The binder covers a patch where helices and an exposed strand edge meet on its target, an SseB protein N-terminal domain-containing protein from Pseudonocardia. The patch is largely nonpolar, with charged residues and loops around its rim. Every structure and every effect on binding described here comes from computation, not measurement.

The target sequence, which may be one domain of the protein: MTPPPVVDEIAASARTDPSGPNLVRLWEAVYGLEHWWLLPTGTAEDPRPLVGVVGEQRFLLAFTGRHHVAAFAGARDGAGSAGATAAMTITPADLTGLAPTLAAGGIAGVLFDQGVHDLVAPVTGLSSLWTRFGQAA

The starting design, a 71-residue minibinder: MILLAMEFKMKNEDGKERPRFVFAPVPENEELIEKVIKFFLAYAKKKNDDDKKKKKKWRIVKIFIYISKIN

Here is the predicted structure of the unmutated complex.
């Protein structure tokens, strides 16, 4: 039994009607995930998450589902066959804790589901997003 | 907090339309809001330039920005 892709359904609704309530539901769905996926790069001993460049700014590439990792990797000339099986995970809380490190490294934010949903969390907004949409312990 | 969505409509040589969206939250700070809007515009330009290189002949014909303030 395959769980429904809640983020995909809500993102489609937001594209049809980008109202405040639908945008809230979208970010609630993203932050309601237990983990986000990252693409590993570097070496097996020192794996690092893939960073993309958009408009001269650097973004940490993150994904709300493994199928979106595969879609991204396939669009980049099939490089994802090995990378898709080795995808890294991170919790929303842990990624939020990396905000100072990301900013110091020149990362402008996190780009979720590039080419599919295109959700962007500016690095300066990660703490506010966690406060508003993060799950309470 | 402000939730932004940008819709940019693309049209090809056959007249087919393809909407694309970018979504971002922004703190209520005028400078940060301006930076995110500028990023949306640069992202739209990059997507348009990439389509031209791939000979798909898609172009952006209209842009909408949706702004929702939430607490």
């Amino acid at each position: 039994m395959t769980p429904p892709p809640v983020v995909d359904e809500i993102a489609a609704s937001a594209r049809t009607d980008p109202s405040g309530p639908n945008l809230v539901r979208l970010w609630e769905a993203v932050y309601g995930l237990e983990h986000w996926w990252l693409l590993p790069t570097g070496t097996a001993e020192d794996p690092r998450p893939l960073v993309g460049v958009v408009g001269e700014q650097r973004f940490l590439l993150a994904f709300t589902g493994r199928h979106h990792v595969a879609a991204f990797a396939g669009a980049r000339d099939g490089a994802g066959s090995a990378g898709a099986t080795a995808a890294m995970t991170i919790t929303p809380a842990d990624l939020t804790g990396l905000a100072p490190t990301l900013a110091a490294g020149g990362i402008a934010g996190v780009l979720f589901d590039q080419g599919v949903h295109d959700l962007v969390a500016p690095v300066t907004g990660l703490s506010s997003l966690w406060t508003r949409f993060g799950q309470a312990a | 907090m402000i939730l932004l969505a940008m819709e940019f409509k693309m049209k090809n040589e056959d007249g087919k339309e393809r909407p694309r969206f970018v979504f971002a939250p922004v703190p209520e700070n005028e400078e940060l809001i301006e930076k995110v809007i500028k990023f949306f515009l640069a992202y739209a330009k990059k997507k348009n330039d990439d389509d031209k290189k791939k000979k798909k002949k898609w172009r952006i014909v209209k842009i909408f920005i949706y702004i929702s303030k939430i607490n």

The binder meets the target with three strands and a helix, and its second strand pairs with target D118 and V120 through backbone hydrogen bonds. Each design changes the binder and is compared with the parent, the best design so far.

What does F23W do? Binder F23, on the second strand, lies among target A14, R15, L23, L26 and L119. The design scores below the parent. Tryptophan keeps these neighbours, reaches target P18 and hydrogen-bonds to the backbone of target H117. The added contacts do not explain the drop, though a larger ring may be harder to seat here.

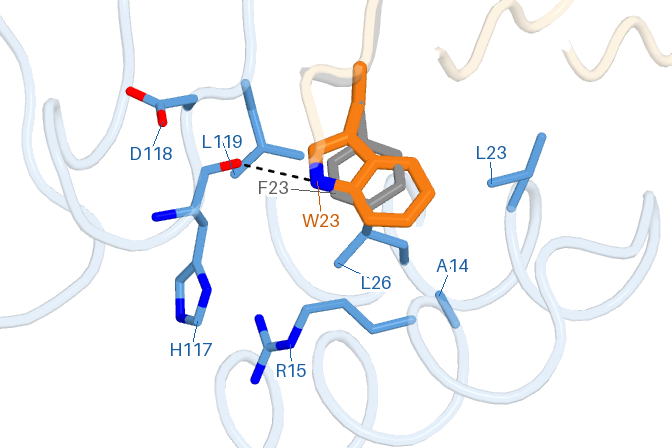
F23W near target A14, R15, L23, L26 and H117, with the old side chain gray, the new one orange and the target's residues blue. Only one of the repeated predictions is pictured each time, with dashes for its possible hydrogen bonds; the discussion ignores those that don't recur across predictions.

How does V36M fare, in the binder's helix, where valine only grazes target P122? Predicted binding is stronger, and this design becomes the parent. Methionine rests against P122, probably because its longer, flexible nonpolar chain spans a gap that valine leaves open.

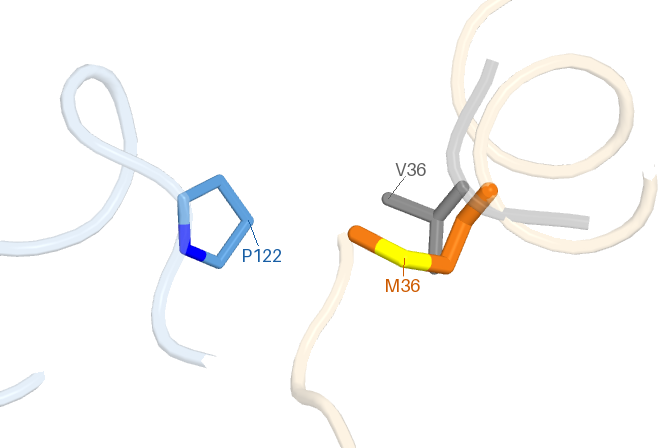
V36M beside target P122.

With M36 in place, what comes of F23W, again replacing the ring among target A14, R15, L23, L26 and L119? The design is less likely to bind, by the model. The hydrogen bond to the target H117 backbone appears again, and binder F40 meets target V120, so the contacts still offer no clear reason for the loss.

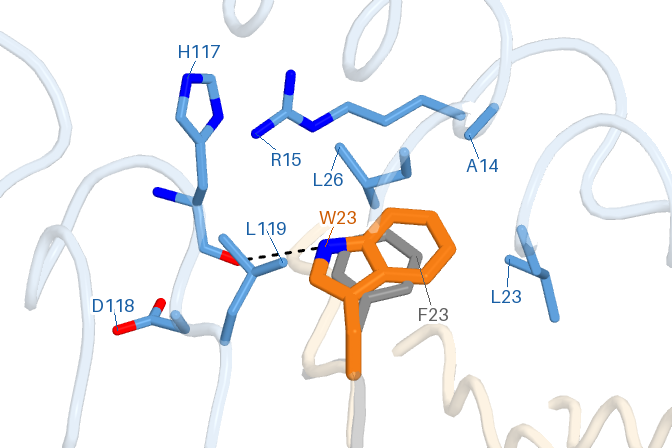
F23W among target A14, R15, L23, L26, H117 and L119.

Does V22I matter, at a second-strand position that just brushes target D118 and V120? It scores level with the parent and is not kept. Isoleucine is equally peripheral, which may be why its extra carbon counts for little. Binder F40 takes over from F39 against target V120.

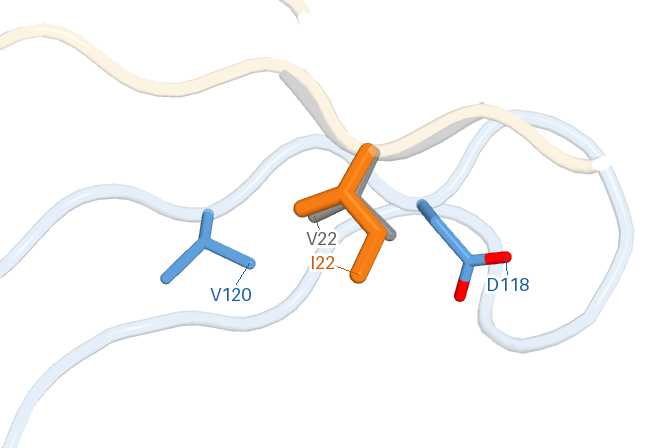
V22I near target D118 and V120.

What about F23W+A24V+P25A? Along the second strand, F23 occupies its site by target L23 and L119, A24 touches target V120, and P25 touches target W27, P122 and L129. This design scores above the parent, and all three changes carry forward. W23 bonds to the target H117 backbone and V24 stays against V120. A25 keeps W27 and L129, leaves P122 and adds a backbone hydrogen bond with V120. Elsewhere, binder M1, F21 and P27 gain target L129, P18 and G125 respectively, while F39 loses V120 and Y43 loses D118. Alanine has the backbone NH that proline lacks, so extended strand pairing is a plausible reason, but no single change can be credited.

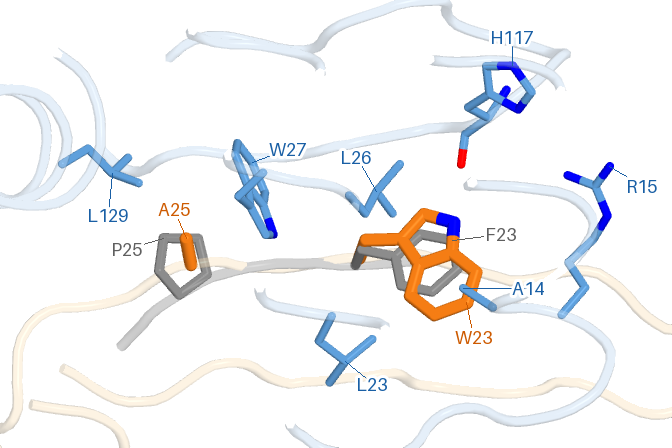
F23W and P25A with target A14, R15, L23, L26, W27, H117 and L129.

Is anything altered by K46Q, at a helix position with no lasting target contact in this parent? Predicted binding is about the same, and K46 stays. Glutamine finds no steady partner either, so the charge here seems unimportant.

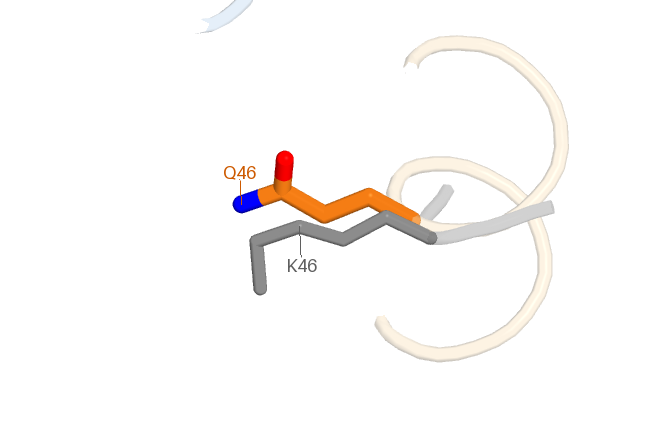
K46Q, with no target residue near enough to draw.

How does the model judge A5I+F21L+M36G? A5, on the first strand, touches target L23, F21 lies against target R15 and P18, and M36 now skims target V120 and P122. The design scores far below the parent, and the model cannot place it reliably. Isoleucine might crowd the helix face, leucine gives up a flat ring, and glycine tends to destabilize helices. Any of these could be responsible.

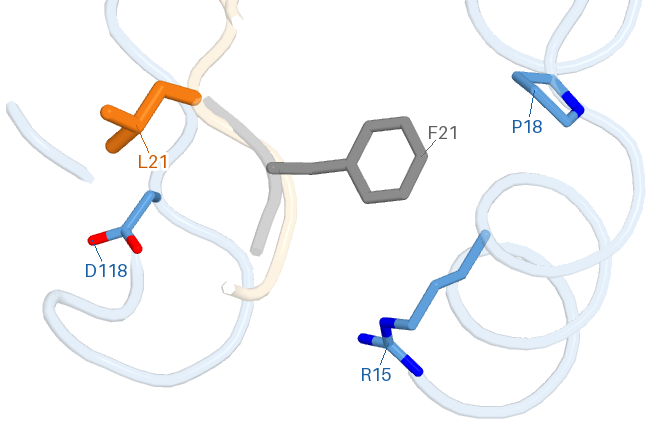
F21L near target R15, P18 and D118.

What follows from R20L+A25R? Binder R20 lightly touches target D118, while A25 sits against target W27 and L129 and pairs with V120. Predicted binding is far weaker, with no dependable binding arrangement. A long, charged arginine seems ill suited to the nonpolar site of A25, though losing the positive charge near D118 may also contribute.

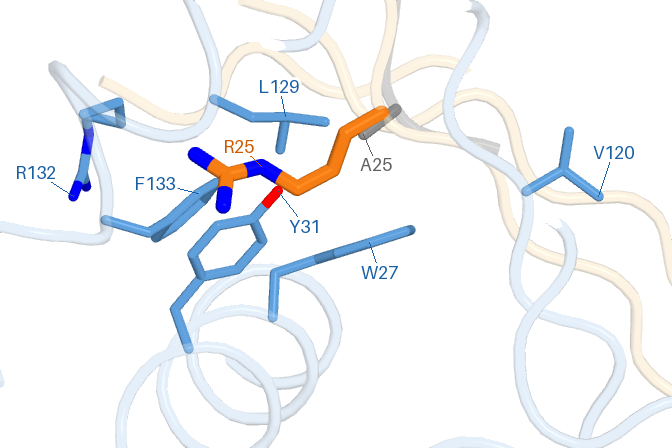
A25R laid onto the parent's pose, among target W27, Y31, V120, L129, R132 and F133.

How does M36R compare, where methionine skims target V120 and P122? By the model, it is less likely to bind. Arginine does rest against P122, so reach is apparently not enough. This spot seems to prefer a chain that is uncharged as well as long.

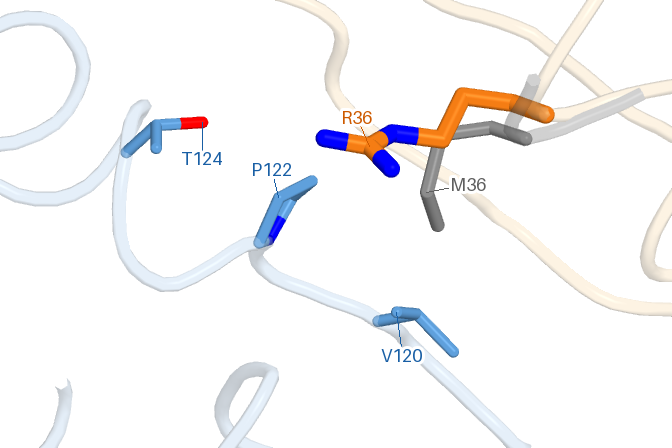
M36R near target V120, P122 and T124.

What is the effect of V26A, where the second strand lies against target P122? The design scores above the parent and replaces it. Alanine keeps the contact, and binder L32 in the helix now meets P122 too. The smaller side chain may let the helix settle closer.

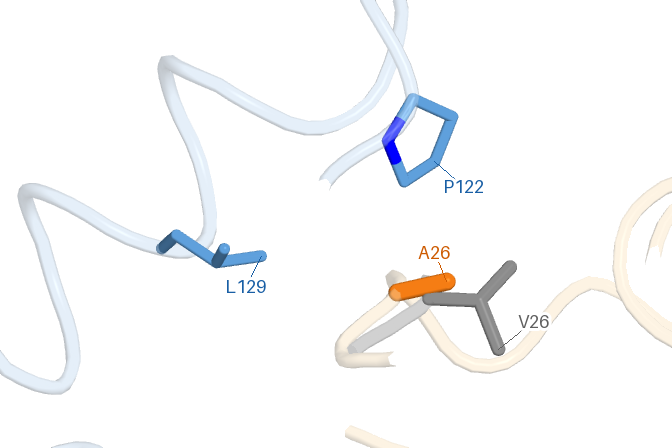
V26A with target P122 and L129.

And the same substitution two residues earlier, V24A, where binder V24 only brushes target W27 and V120? Predicted binding is weaker. Alanine brushes the same residues, but contacts shift elsewhere. Binder L3 loses target W27, F39 loses Q57 and Y43 loses G55, while V22 and Y43 gain target D118 and M36 gains V120. Valine, which favors strands, may help hold the binder's sheet and helix in position.

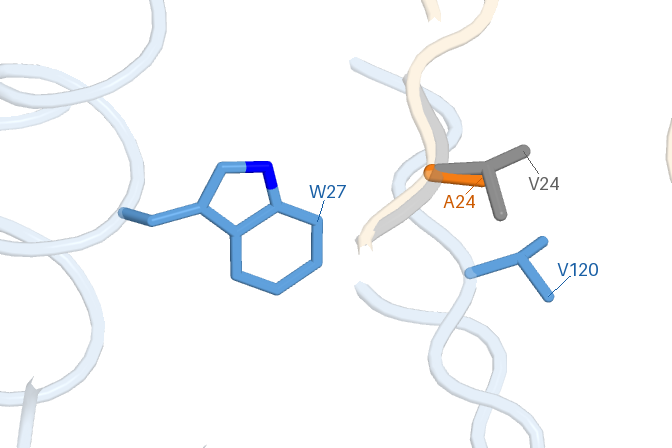
V24A near target W27 and V120.

Where does A5E+W23F land? A5 touches target L23, and W23 lies among target A14, R15, P18, L23, L26 and L119, bonded to the H117 backbone. It scores below the parent. E5 touches P18 instead of L23, and F23 loses P18 and the H117 bond. Binder Y66 shifts onto target S19, G20 and L23, while S68 loses its bond to G20. A carboxylate may be unwelcome beside the target's leucine, but this design alone cannot separate the changes.

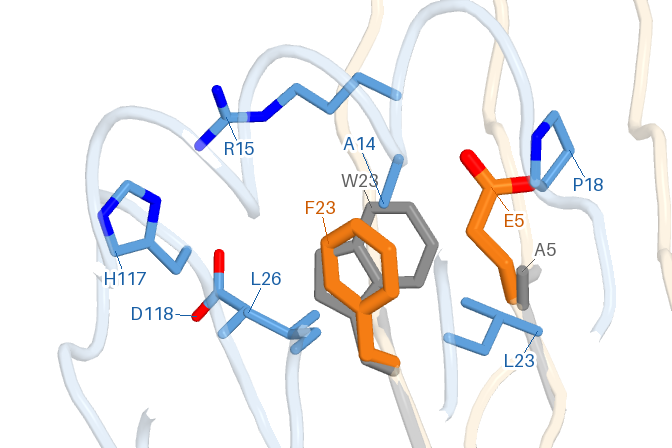
W23F and A5E with target A14, R15, P18, L23, L26 and H117.

What does W23F do alone, to that same ring and its bond with target H117? Predicted binding is essentially unchanged, and W23 stays. Phenylalanine loses target P18 and the H117 bond but keeps the other neighbours and the strand pairing. This points to A5E as the cost in the previous design. It also suggests that the earlier triple change owed its gain to positions 24 and 25, since tryptophan alone has shown no advantage.

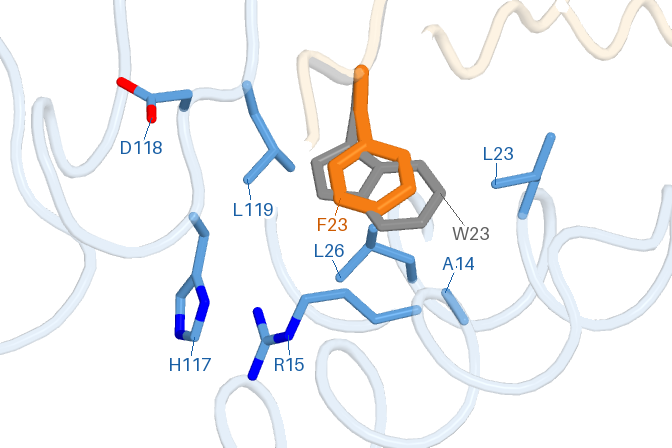
W23F among target A14, R15, L23, L26, H117 and L119.

What happens with V24Y, given the light touch of binder V24 on target W27 and V120? The design is far less likely to bind, by the model. Tyrosine presses against target V120 and P122, but binder M36 loses P122 and Y43 loses target G55. The ring probably displaces the binder's helix. With alanine also scoring lower, this position appears to need a medium size.

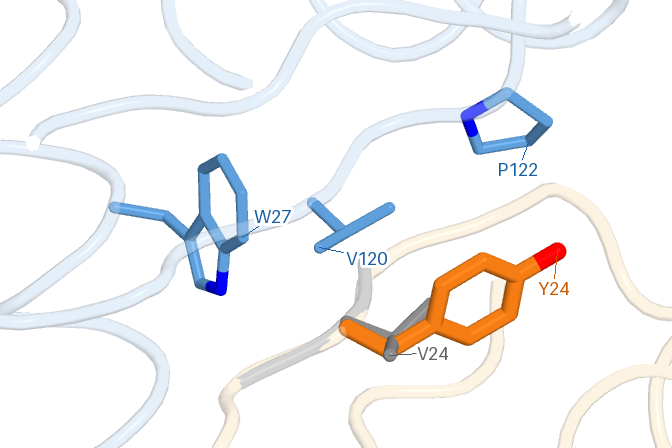
V24Y near target W27, V120 and P122.

How does A5L+L32A turn out, with A5 against target L23 and L32 against target P122? It scores far below the parent, and no trustworthy complex emerges. Leucine may be too large at position 5, in line with the other designs that enlarge it, but shortening L32 could also remove support at P122.

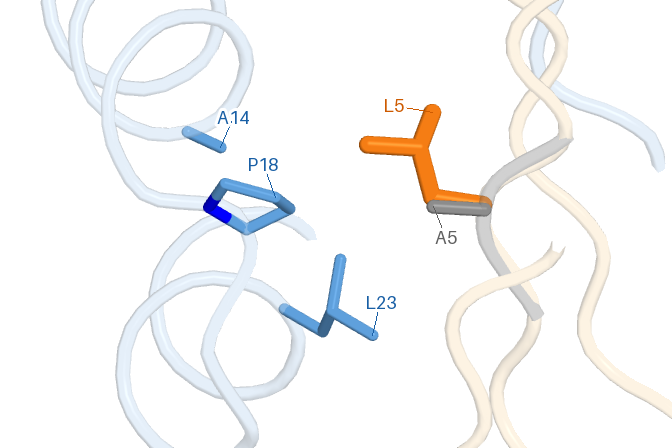
A5L near target A14, P18 and L23.

What does the model make of L3A+F21Y+F40Y? Binder L3 nestles among target L23, V24, W27 and F133, F21 touches target R15, and F40 touches target V120. Predicted binding is far weaker, and the binder's position is uncertain. Alanine would leave a nonpolar hollow underfilled, and the tyrosines add hydroxyls that may lack partners. The cost cannot be divided among them.

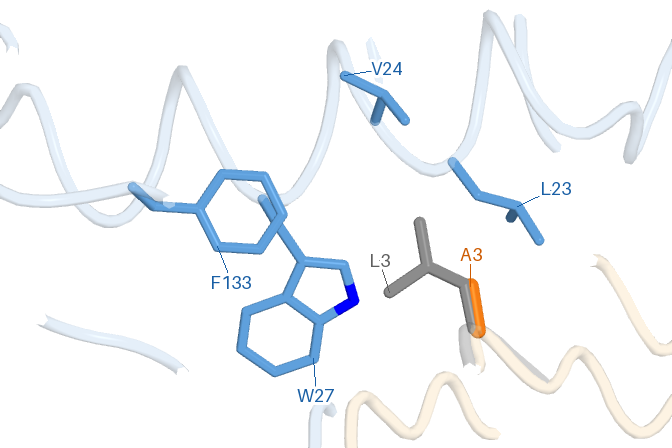
L3A among target L23, V24, W27 and F133.

Does F39H make a difference, where the helix lays a ring against target V54, Q57 and F59? The design scores about the same, so F39 remains. Histidine hydrogen-bonds to the backbone of target V54 and touches G55 and Q57, while binder F40 picks up V54 and F59. The neighbouring ring may make up for the lost nonpolar contact.

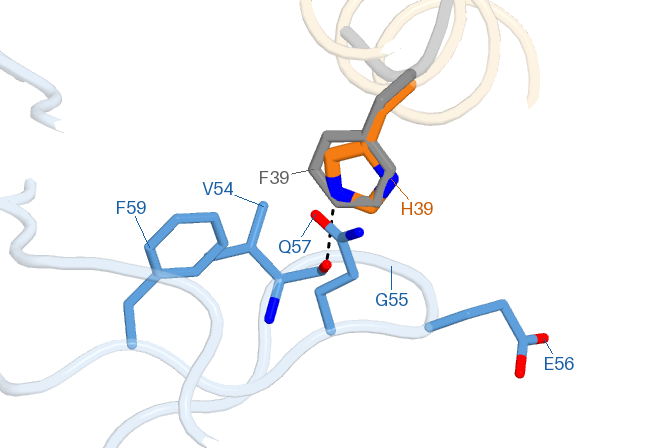
F39H beside target V54, G55, E56, Q57 and F59.

What results from V22I+Y43Q? V22 brushes target D118 and V120, and Y43, in the helix, leans on target V54 and G55. The design is more likely to bind, by the model, and both changes are kept. I22 remains peripheral, Q43 hydrogen-bonds to the backbone of target G55, and binder S68 loses its bond to target G20. V22I made little difference in an earlier parent, so Q43, whose amide suits an exposed loop backbone, is the likelier contributor, though it is never tested alone.

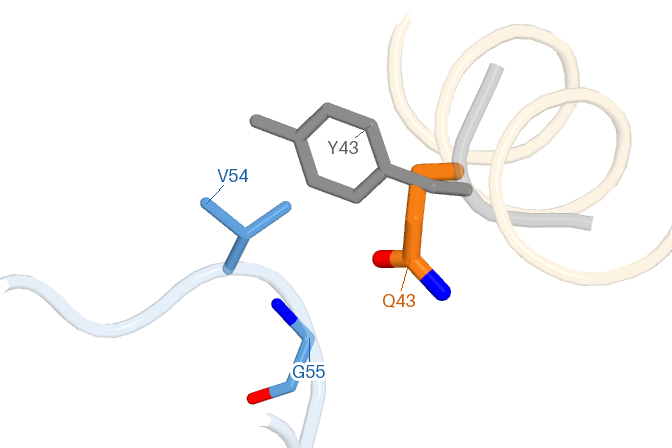
Y43Q with target V54 and G55.

That design is the best overall. It carries V22I, F23W, A24V, P25A, V26A, V36M and Y43Q, scores far above the starting design and has a confidently predicted interface.

Its sequence: MILLAMEFKMKNEDGKERPRFIWVAAPENEELIEKMIKFFLAQAKKKNDDDKKKKKKWRIVKIFIYISKIN

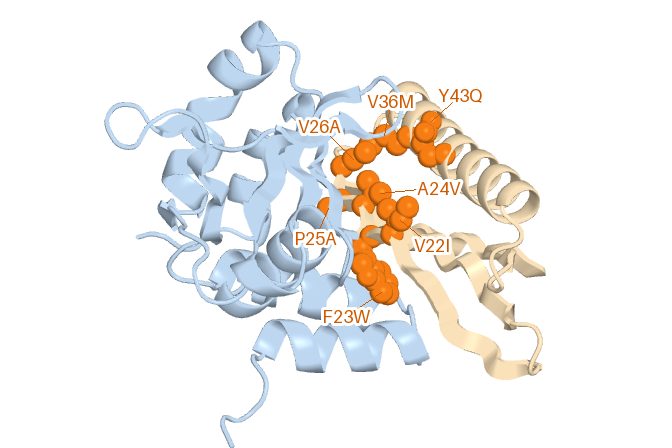
The whole final complex, with the target pale blue, the binder pale orange and the side chains that differ from the start as orange spheres.

For this target, the predictions favor a binder strand paired with target D118 and V120, with a free backbone NH at binder position 25. That strand carries an aromatic ring at 23, where phenylalanine and tryptophan do about equally well in the later parent, a medium-sized valine at 24, and alanines at 25 and 26. Beside it, the favored designs keep L3 in the hollow by target W27 and F133, a small A5 against target L23, and F21 against target R15 and P18, although the evidence for these comes from combined changes.

On the binder's helix, the predictions favor nonpolar L32 and M36 around target P122, F40 against V120, phenylalanine or histidine at 39 near V54, and probably glutamine at 43 for the G55 backbone. Positions 22 and 46 tolerate the mild changes tried. The model argues against arginine at 36, against alanine or tyrosine at 24 and, less directly, against bulk or charge at 5 and 25. An added contact does not by itself improve predicted binding, and side chains that leave their neighbours well seated appear to do best.